The target is immunity protein 74 of a polymorphic toxin system from Burkholderiaceae.

Target sequence: MARAENTHNGFEYSVQTLPKQGIGGADLQIFGFRGFVLIPNDTDAQPAMQIPVQCLEEEGYRRENWALDAAIDEAKAIIDGKRPLKGPTALR

Starting nanobody binder, numbered sequentially along the chain: QLQLVESGGGLVQAGGSMRLSCAASGTFFSPVMGWHRQAPGKQRELVAKIVAILLDYDDSVKGRFTISRDNTKNTVYLQMNSLKVEDTAVYYCAAAYFGSKRFAYWGQGTQVTVSS

The predicted pose of the binder on its target:
Amino acid sequence: MARAENTHNGFEYSVQTLPKQGIGGADLQIFGFRGFVLIPNDTDAQPAMQIPVQCLEEEGYRRENWALDAAIDEAKAIIDGKRPLKGPTALR
Amino acid sequence: QLQLVESGGGLVQAGGSMRLSCAASGTFFSPVMGWHRQAPGKQRELVAKIVAILLDYDDSVKGRFTISRDNTKNTVYLQMNSLKVEDTAVYYCAAAYFGSKRFAYWGQGTQVTVSS
């Protein structure tokens, strides 16, 4: 399992690879990912908000480092507003 | 050098619509941008903001105003529908300081006047 934690344009992200399918003895291993982008709150009284980083590639990735690179790219795209904007959310 | 330039303000009748634009200079980018307004004798208040992909609105404008962003033009918009006399104010485009959610960069403001 590979992980990456870093900042992009002043926002933190944390992503990790995931195996997709059960671990078989001889079968091809494929990888997905998950993670989050951390959005600091305006006040110290509320927890930081998190935007999920999700692997939408249905077939996944054949190499773990490809999945990790895709996860990082997705986190950066979210931070940069290059994904569909979302209306007000009830983040808790 | 960061510059935020608002346009689109003016006079409109109540019930009307207006769209404000805020062009950011050159290569500037902030994940946090928004619109504030200041009515005569009142404190400046947040109207709408974008934080990464998240949108947030003041309750007084929900359902009537829409903030959007066009990254290819480095521009943020405020679409204002169903305008009311109480929406009369100077509207400011703002961007957060790098790595912060606090607004630190401000445009010059554009006057919006809603007449009954």

All structures and effects on binding described here are computational predictions, not measurements.

The first design carries Pro31Ser + Ile50Met + Leu54Asn. In the starting binder, which serves as the baseline, Pro31 of CDR1 rests on target Phe11, while Ile50 and Leu54 of CDR2 meet target Leu85 and Ile51, respectively. With these mutations, the complex is predicted to be less stable. No reliable binding geometry emerges. Placing polar side chains against hydrophobic partners may be costly, although the three effects cannot be separated.

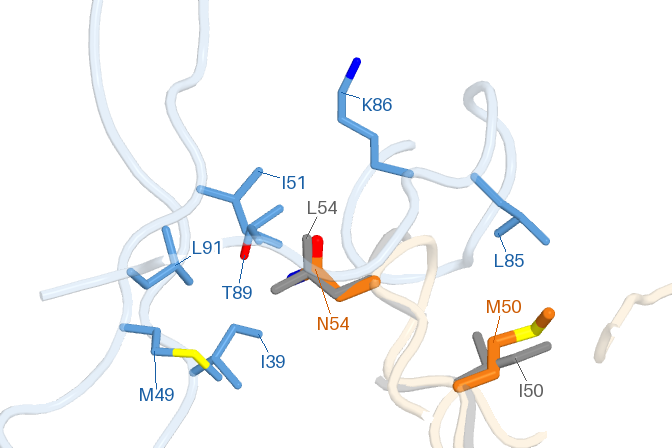
Leu54Asn + Ile50Met overlaid on the baseline pose, with old side chains in gray, new ones in orange and target residues, including Ile51 and Leu85, in blue. Only one of the repeated predictions is pictured each time, with dashes for its possible hydrogen bonds; some don't hold up in repeat predictions, and the text doesn't count them.

Ile53Leu alters a CDR2 residue that contacts target Ile51, Ile78, Gly81, Arg83, Leu85 and Lys86, sharing a backbone hydrogen bond with the last. The modelled complex is likely looser than with the baseline. The binder's placement becomes uncertain. Since the two side chains differ only in branching, the site appears sensitive to shape.

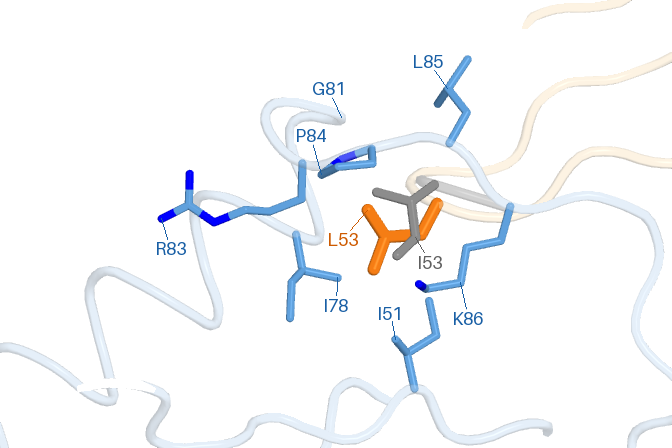
Ile53Leu overlaid on the baseline pose, near target Ile51, Ile78 and Lys86.

Lys49Asn replaces the CDR2 lysine that forms a salt bridge with target Asp42. The predicted effect on binding is unfavorable. The new contacts cannot be assigned, but a shorter, neutral asparagine would presumably forfeit the charge pairing.

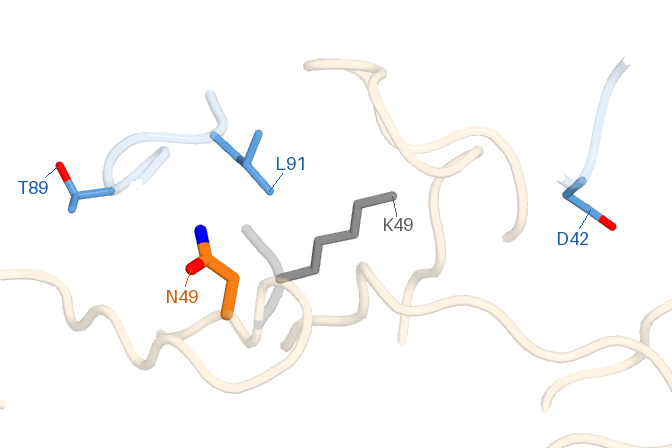
Lys49Asn with target Asp42, Thr89 and Leu91.

Phe29Glu changes a CDR1 ring lying against target Asp80. Assuming the binder acquires this mutation, the complex is expected to be less stable. No dependable arrangement is found, plausibly because glutamate removes the ring's surface and brings a negative charge near an aspartate.

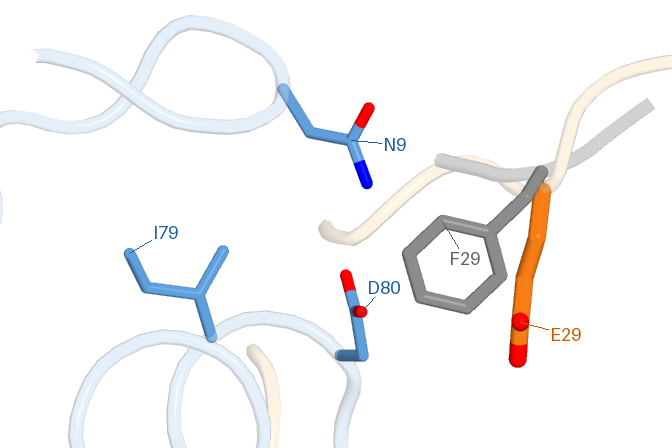
Phe29Glu overlaid on the baseline pose, near target Asn9, Ile79 and Asp80.

Pro31Met puts a long, flexible side chain where proline meets target Phe11. The resulting complex is predicted to be looser than with the baseline. Its geometry is unresolved. Methionine is also nonpolar, which suggests that proline's compactness or its restraint of the loop matters.

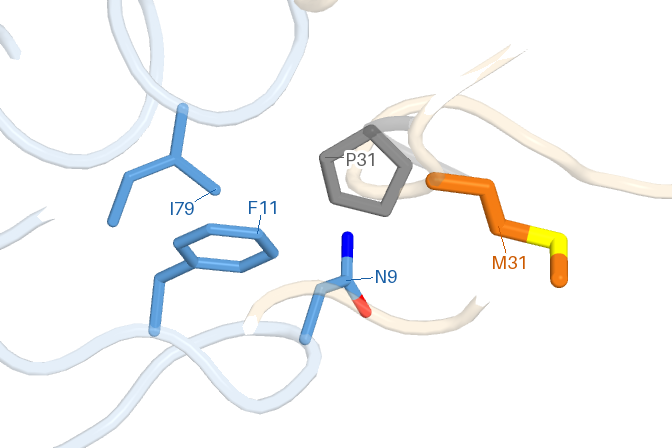
Pro31Met overlaid on the baseline pose, near target Asn9, Phe11 and Ile79.

Ala52Lys + Tyr57Leu + Gly99Ser spans two loops. In CDR2, Ala52 touches target Ile79 and Tyr57 touches target Pro88, while Gly99 of CDR3 grazes target Asn9 and Gly10. The computed effect on binding is unfavorable. The binder cannot be placed reliably. A long, charged lysine may suit the hydrophobic surface poorly, but any of the three mutations could be responsible.

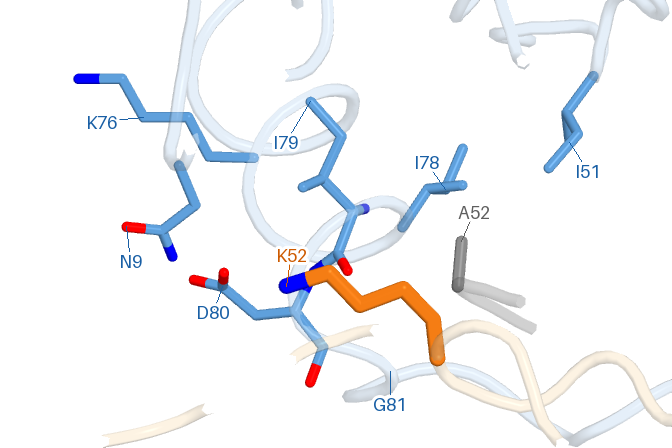
Ala52Lys overlaid on the baseline pose, near target Ile51, Ile78 and Ile79.

Lys101Gly removes a CDR3 side chain that lies along target Ile39, Pro40, Asn41 and Asp42, with a hydrogen bond to the Pro40 backbone and a salt bridge to Asp42. With this mutation, the complex is predicted to be more stable, and the design becomes the baseline. Glycine only brushes target Pro40 and Asp42, so the contacts do not explain the gain. It may relieve crowding or permit a more comfortable loop conformation.

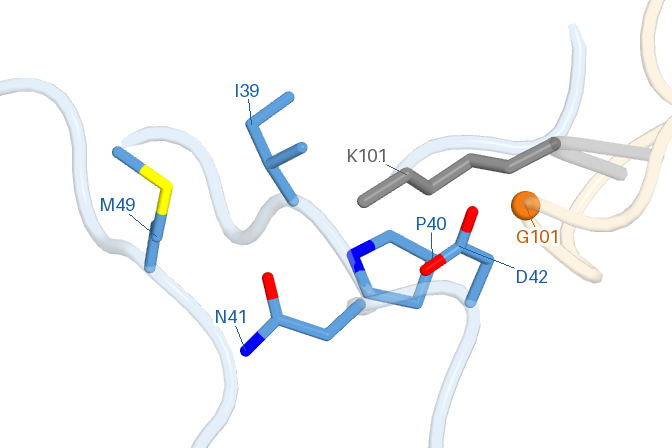
Lys101Gly with target Ile39, Pro40, Asn41 and Asp42.

Val32Arg alters a CDR1 residue that touches target Phe11 in the starting design but has no consistent partner in the baseline. The modelled complex is likely much looser. It has no well-defined arrangement, perhaps because a large, charged side chain cannot fit near the target's nonpolar surface.

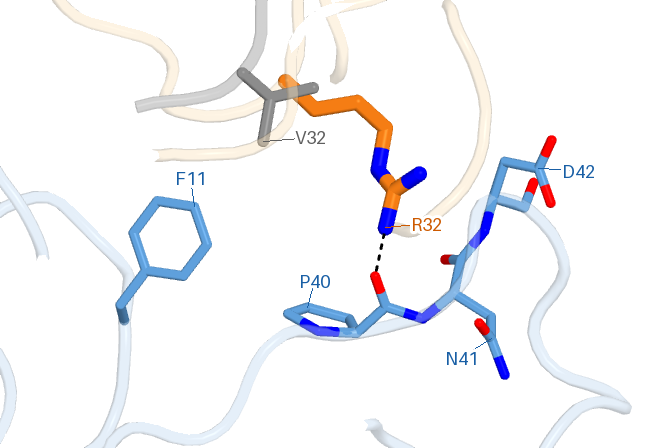
Val32Arg with target Phe11, Pro40, Asn41 and Asp42.

Ile53Tyr replaces an isoleucine that now contacts target Ile51, Ile78, Arg83 and Lys86. The predicted effect on binding is strongly favorable, and the mutation joins Lys101Gly in the baseline. Tyrosine keeps the contacts with target Ile51, Ile78 and Lys86, including the backbone bond to Lys86, and adds a hydrogen bond to the backbone of target Pro52. Elsewhere, binder Pro31 reaches target Ile39, and framework Arg69 touches target Gly81 and bonds to the target's Arg83 backbone, although binder Leu55 loses its backbone bond to target Lys86. The gain probably reflects a side chain that both covers hydrophobic surface and supplies a polar anchor.

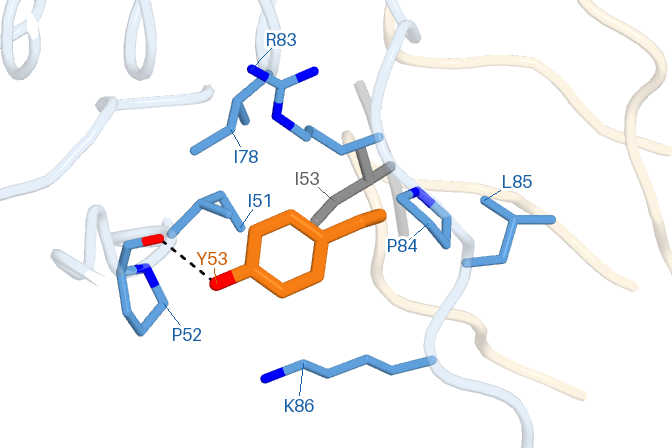
Ile53Tyr with target Ile51, Pro52, Ile78 and Lys86.

Arg102Tyr changes a CDR3 arginine that leans on target Asp42, hydrogen-bonds to its backbone and forms a salt bridge with target Asp44. Assuming the binder acquires it, the complex is expected to be far less stable. No trustworthy placement results, probably because a neutral ring cannot complement this acidic loop.

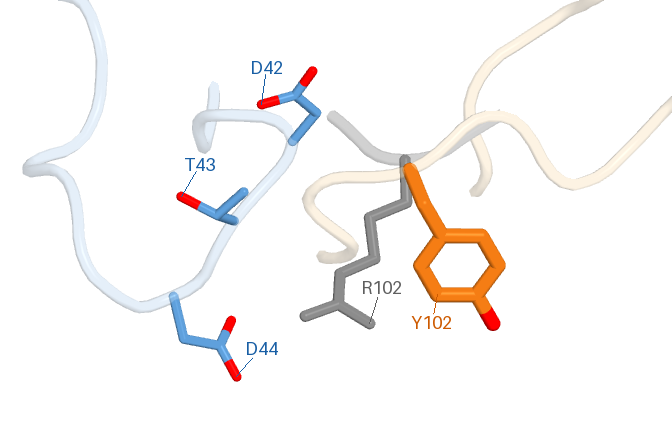
Arg102Tyr overlaid on the baseline pose, near target Asp42, Thr43 and Asp44.

Tyr57Phe + Tyr97Ser + Phe98Pro alters three aromatic residues. Binder Tyr57 rests on target Pro88, while in CDR3 Tyr97 skims target Phe11 and Phe98 meets target Asn9. The modelled complex is likely tighter than with the baseline, and all three mutations are carried forward. Binder Phe57 has no persistent contact, Ser97 still skims target Phe11, and Pro98 lightly touches target Asn9 and Phe11. These contacts do not account for the improvement. CDR3 may adopt a better shape, but no single mutation can be credited.

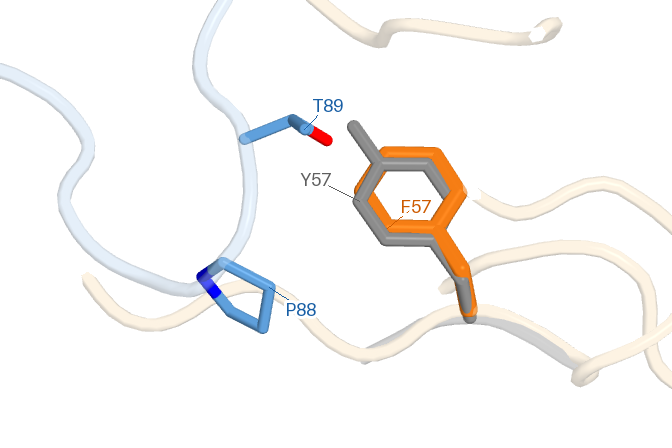
Tyr57Phe with target Pro88 and Thr89.

Pro31Leu enlarges a residue now seated against target Phe11, Ile39 and Ile79. The computed effect on binding is strongly unfavorable. Leucine keeps the same partners, but binder Arg69 loses its contact with target Gly81 and its hydrogen bonds to the backbones of target Gly81 and Arg83. The added bulk may shift the binder enough to disturb interactions elsewhere.

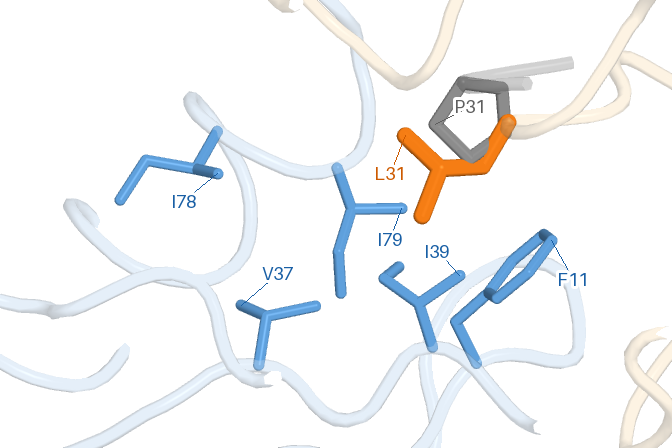
Pro31Leu with target Phe11, Ile39 and Ile79.

Leu55Thr + Gly99Asn + Gly101Ser affects CDR2 and CDR3. Binder Leu55 contacts target Leu85 and Lys86 and, in this baseline, shares a backbone bond with the latter. Binder Gly99 grazes target Asn9, Gly10, Phe11 and Pro40, and Gly101 grazes target Pro40, Asn41 and Asp42. With these mutations, the complex is predicted to be far less stable. Its geometry is uncertain, and lost hydrophobic contact, reduced loop freedom or both could contribute.

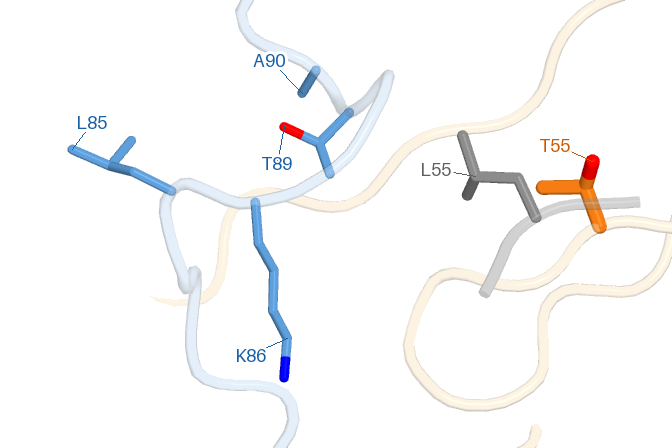
Leu55Thr with target Leu85, Lys86 and Thr89.

Pro31Ile introduces a β-branched side chain where proline meets target Phe11, Ile39 and Ile79. The modelled complex is likely much looser than with the baseline. Isoleucine touches target Phe11, Ile39 and Ile78, while binder Asn71 gains contact with target Gly81 and binder Gly99 gains a backbone bond to target Asn9. However, binder Tyr53 loses target Ile78 and its backbone bond to target Lys86, and binder Leu55 loses target Leu85. Replacing proline again seems to unsettle other parts of the interface.

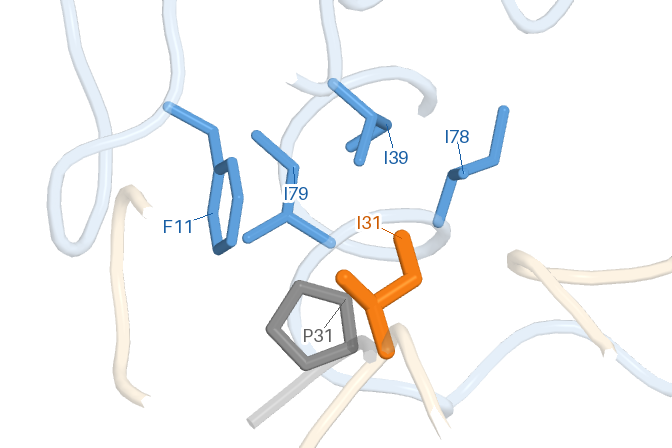
Pro31Ile with target Phe11, Ile39, Ile78 and Ile79.

Gly101Tyr adds a ring where glycine makes only faint contact with target Pro40, Asn41 and Asp42. The predicted effect on binding is strongly unfavorable. Tyrosine lies against those residues and target Ile39, but binder Arg102 loses its salt bridge to target Asp44. Filling this space may pull the neighboring arginine out of position.

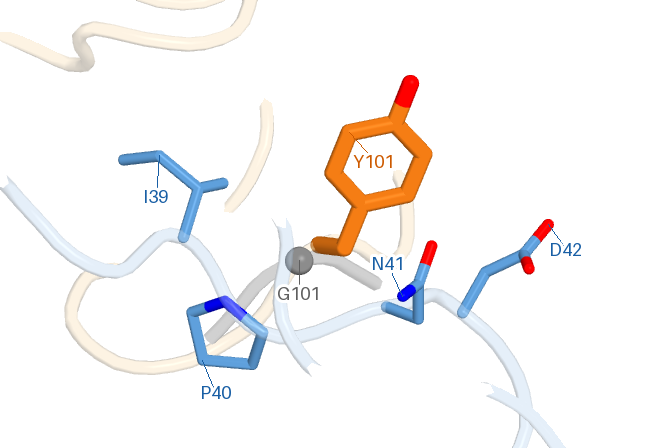
Gly101Tyr with target Ile39, Pro40, Asn41 and Asp42.

Tyr53Ile + Phe57Tyr + Gly101Leu restores two starting residues and enlarges the glycine beside target Pro40 to Asp42. Binder Tyr53 engages target Ile51, Pro52, Ile78 and Lys86, whereas binder Phe57 has no regular partner. Assuming the binder acquires these mutations, the complex is expected to be less stable. Binder Ile53 adds contacts with target Gly81, Arg83 and Leu85 but lacks the bond to target Pro52. Binder Tyr57 remains unengaged, Leu101 meets target Ile39 and Pro40, and several CDR1 and CDR2 contacts rearrange. Both the missing hydrogen bond and the bulk at position 101 may contribute.

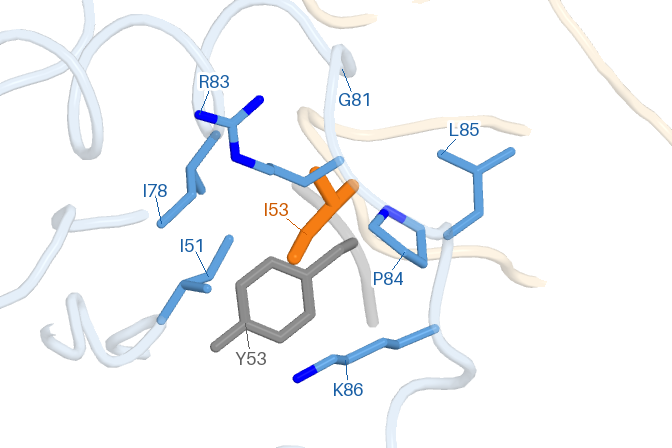
Tyr53Ile with target Ile51, Ile78, Arg83 and Lys86.

Ala52Arg + Leu54Gln + Pro98Gln replaces two CDR2 residues resting on target Ile51 and a CDR3 proline that brushes target Asn9 and Phe11. The complex is predicted to be much looser than with the baseline. No clear binding mode is found. Polar groups around the target isoleucine are a plausible cause, though the CDR3 change may also matter.

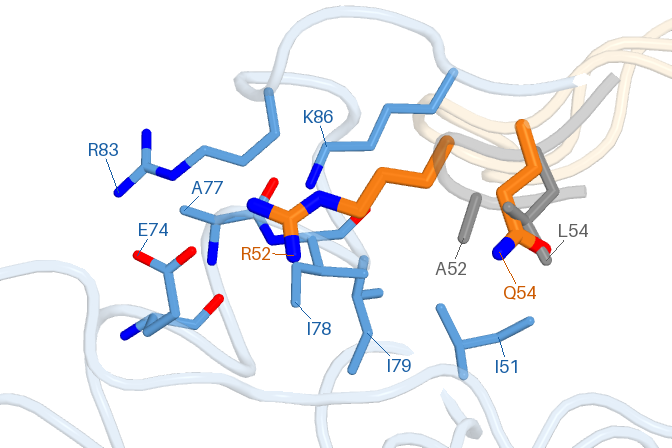
Ala52Arg + Leu54Gln overlaid on the baseline pose, near target Ile51, Ile78 and Ile79.

Arg102Thr shortens the side chain that engages target Asp42 and Asp44. The computed effect on binding is unfavorable. Threonine only grazes target Asn41 and Asp42, without the hydrogen bond or salt bridge. As with tyrosine, the loss suggests a need for arginine's charge and reach.

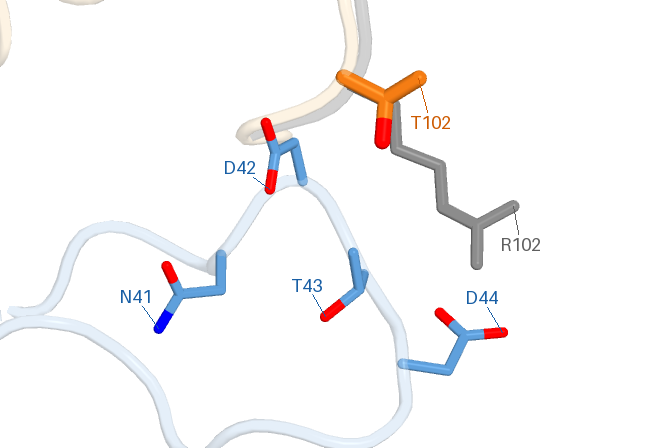
Arg102Thr with target Asn41, Asp42 and Asp44.

The best design overall carries Ile53Tyr + Tyr57Phe + Tyr97Ser + Phe98Pro + Lys101Gly. It ranks far above the starting binder in predicted binding, and its interface is modelled with confidence.

Final sequence: QLQLVESGGGLVQAGGSMRLSCAASGTFFSPVMGWHRQAPGKQRELVAKIVAYLLDFDDSVKGRFTISRDNTKNTVYLQMNSLKVEDTAVYYCAAASPGSGRFAYWGQGTQVTVSS

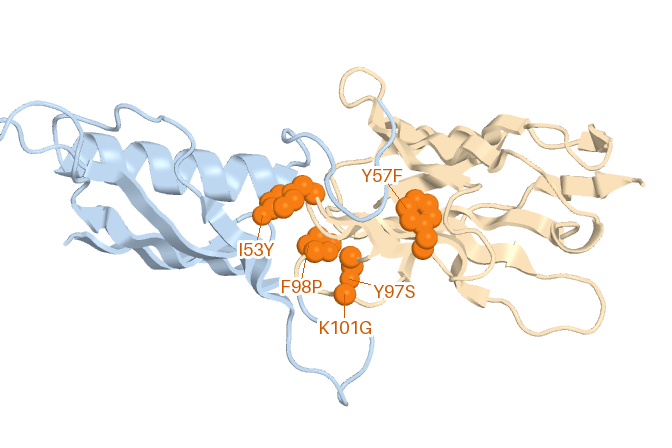
The whole final complex, with the target in pale blue, the binder in pale orange and side chains that differ from the start as orange spheres.

The predictions favor a binder whose CDR2 presents nonpolar side chains to the target's hydrophobic surface: Ile50 and Leu55 against target Leu85, Val51 against target Ile39 and Met49, and Ala52 and Leu54 against target Ile51. Support for these comes from contacts and combined mutations only. At binder position 53, tyrosine is preferred to isoleucine or leucine, apparently because it adds a hydrogen bond to target Pro52. Binder Tyr53 and Leu55 also pair with the backbone of target Lys86, while framework Arg69 and Asn71 bond to that of target Gly81.

Around this core, the predictions favor the binder's aromatic Phe29, compact Pro31 and small, nonpolar Val32, together with positive charges at positions 49 and 102 for the target's acidic Asp42 to Asp44 loop. Glycine fares best at position 101, even though larger residues touch more of the target. The changes to avoid are added bulk at binder positions 31, 32 and 101, an acidic residue at 29, neutral replacements at 49 and 102 and, less certainly, polar replacements for the aliphatic residues of CDR2.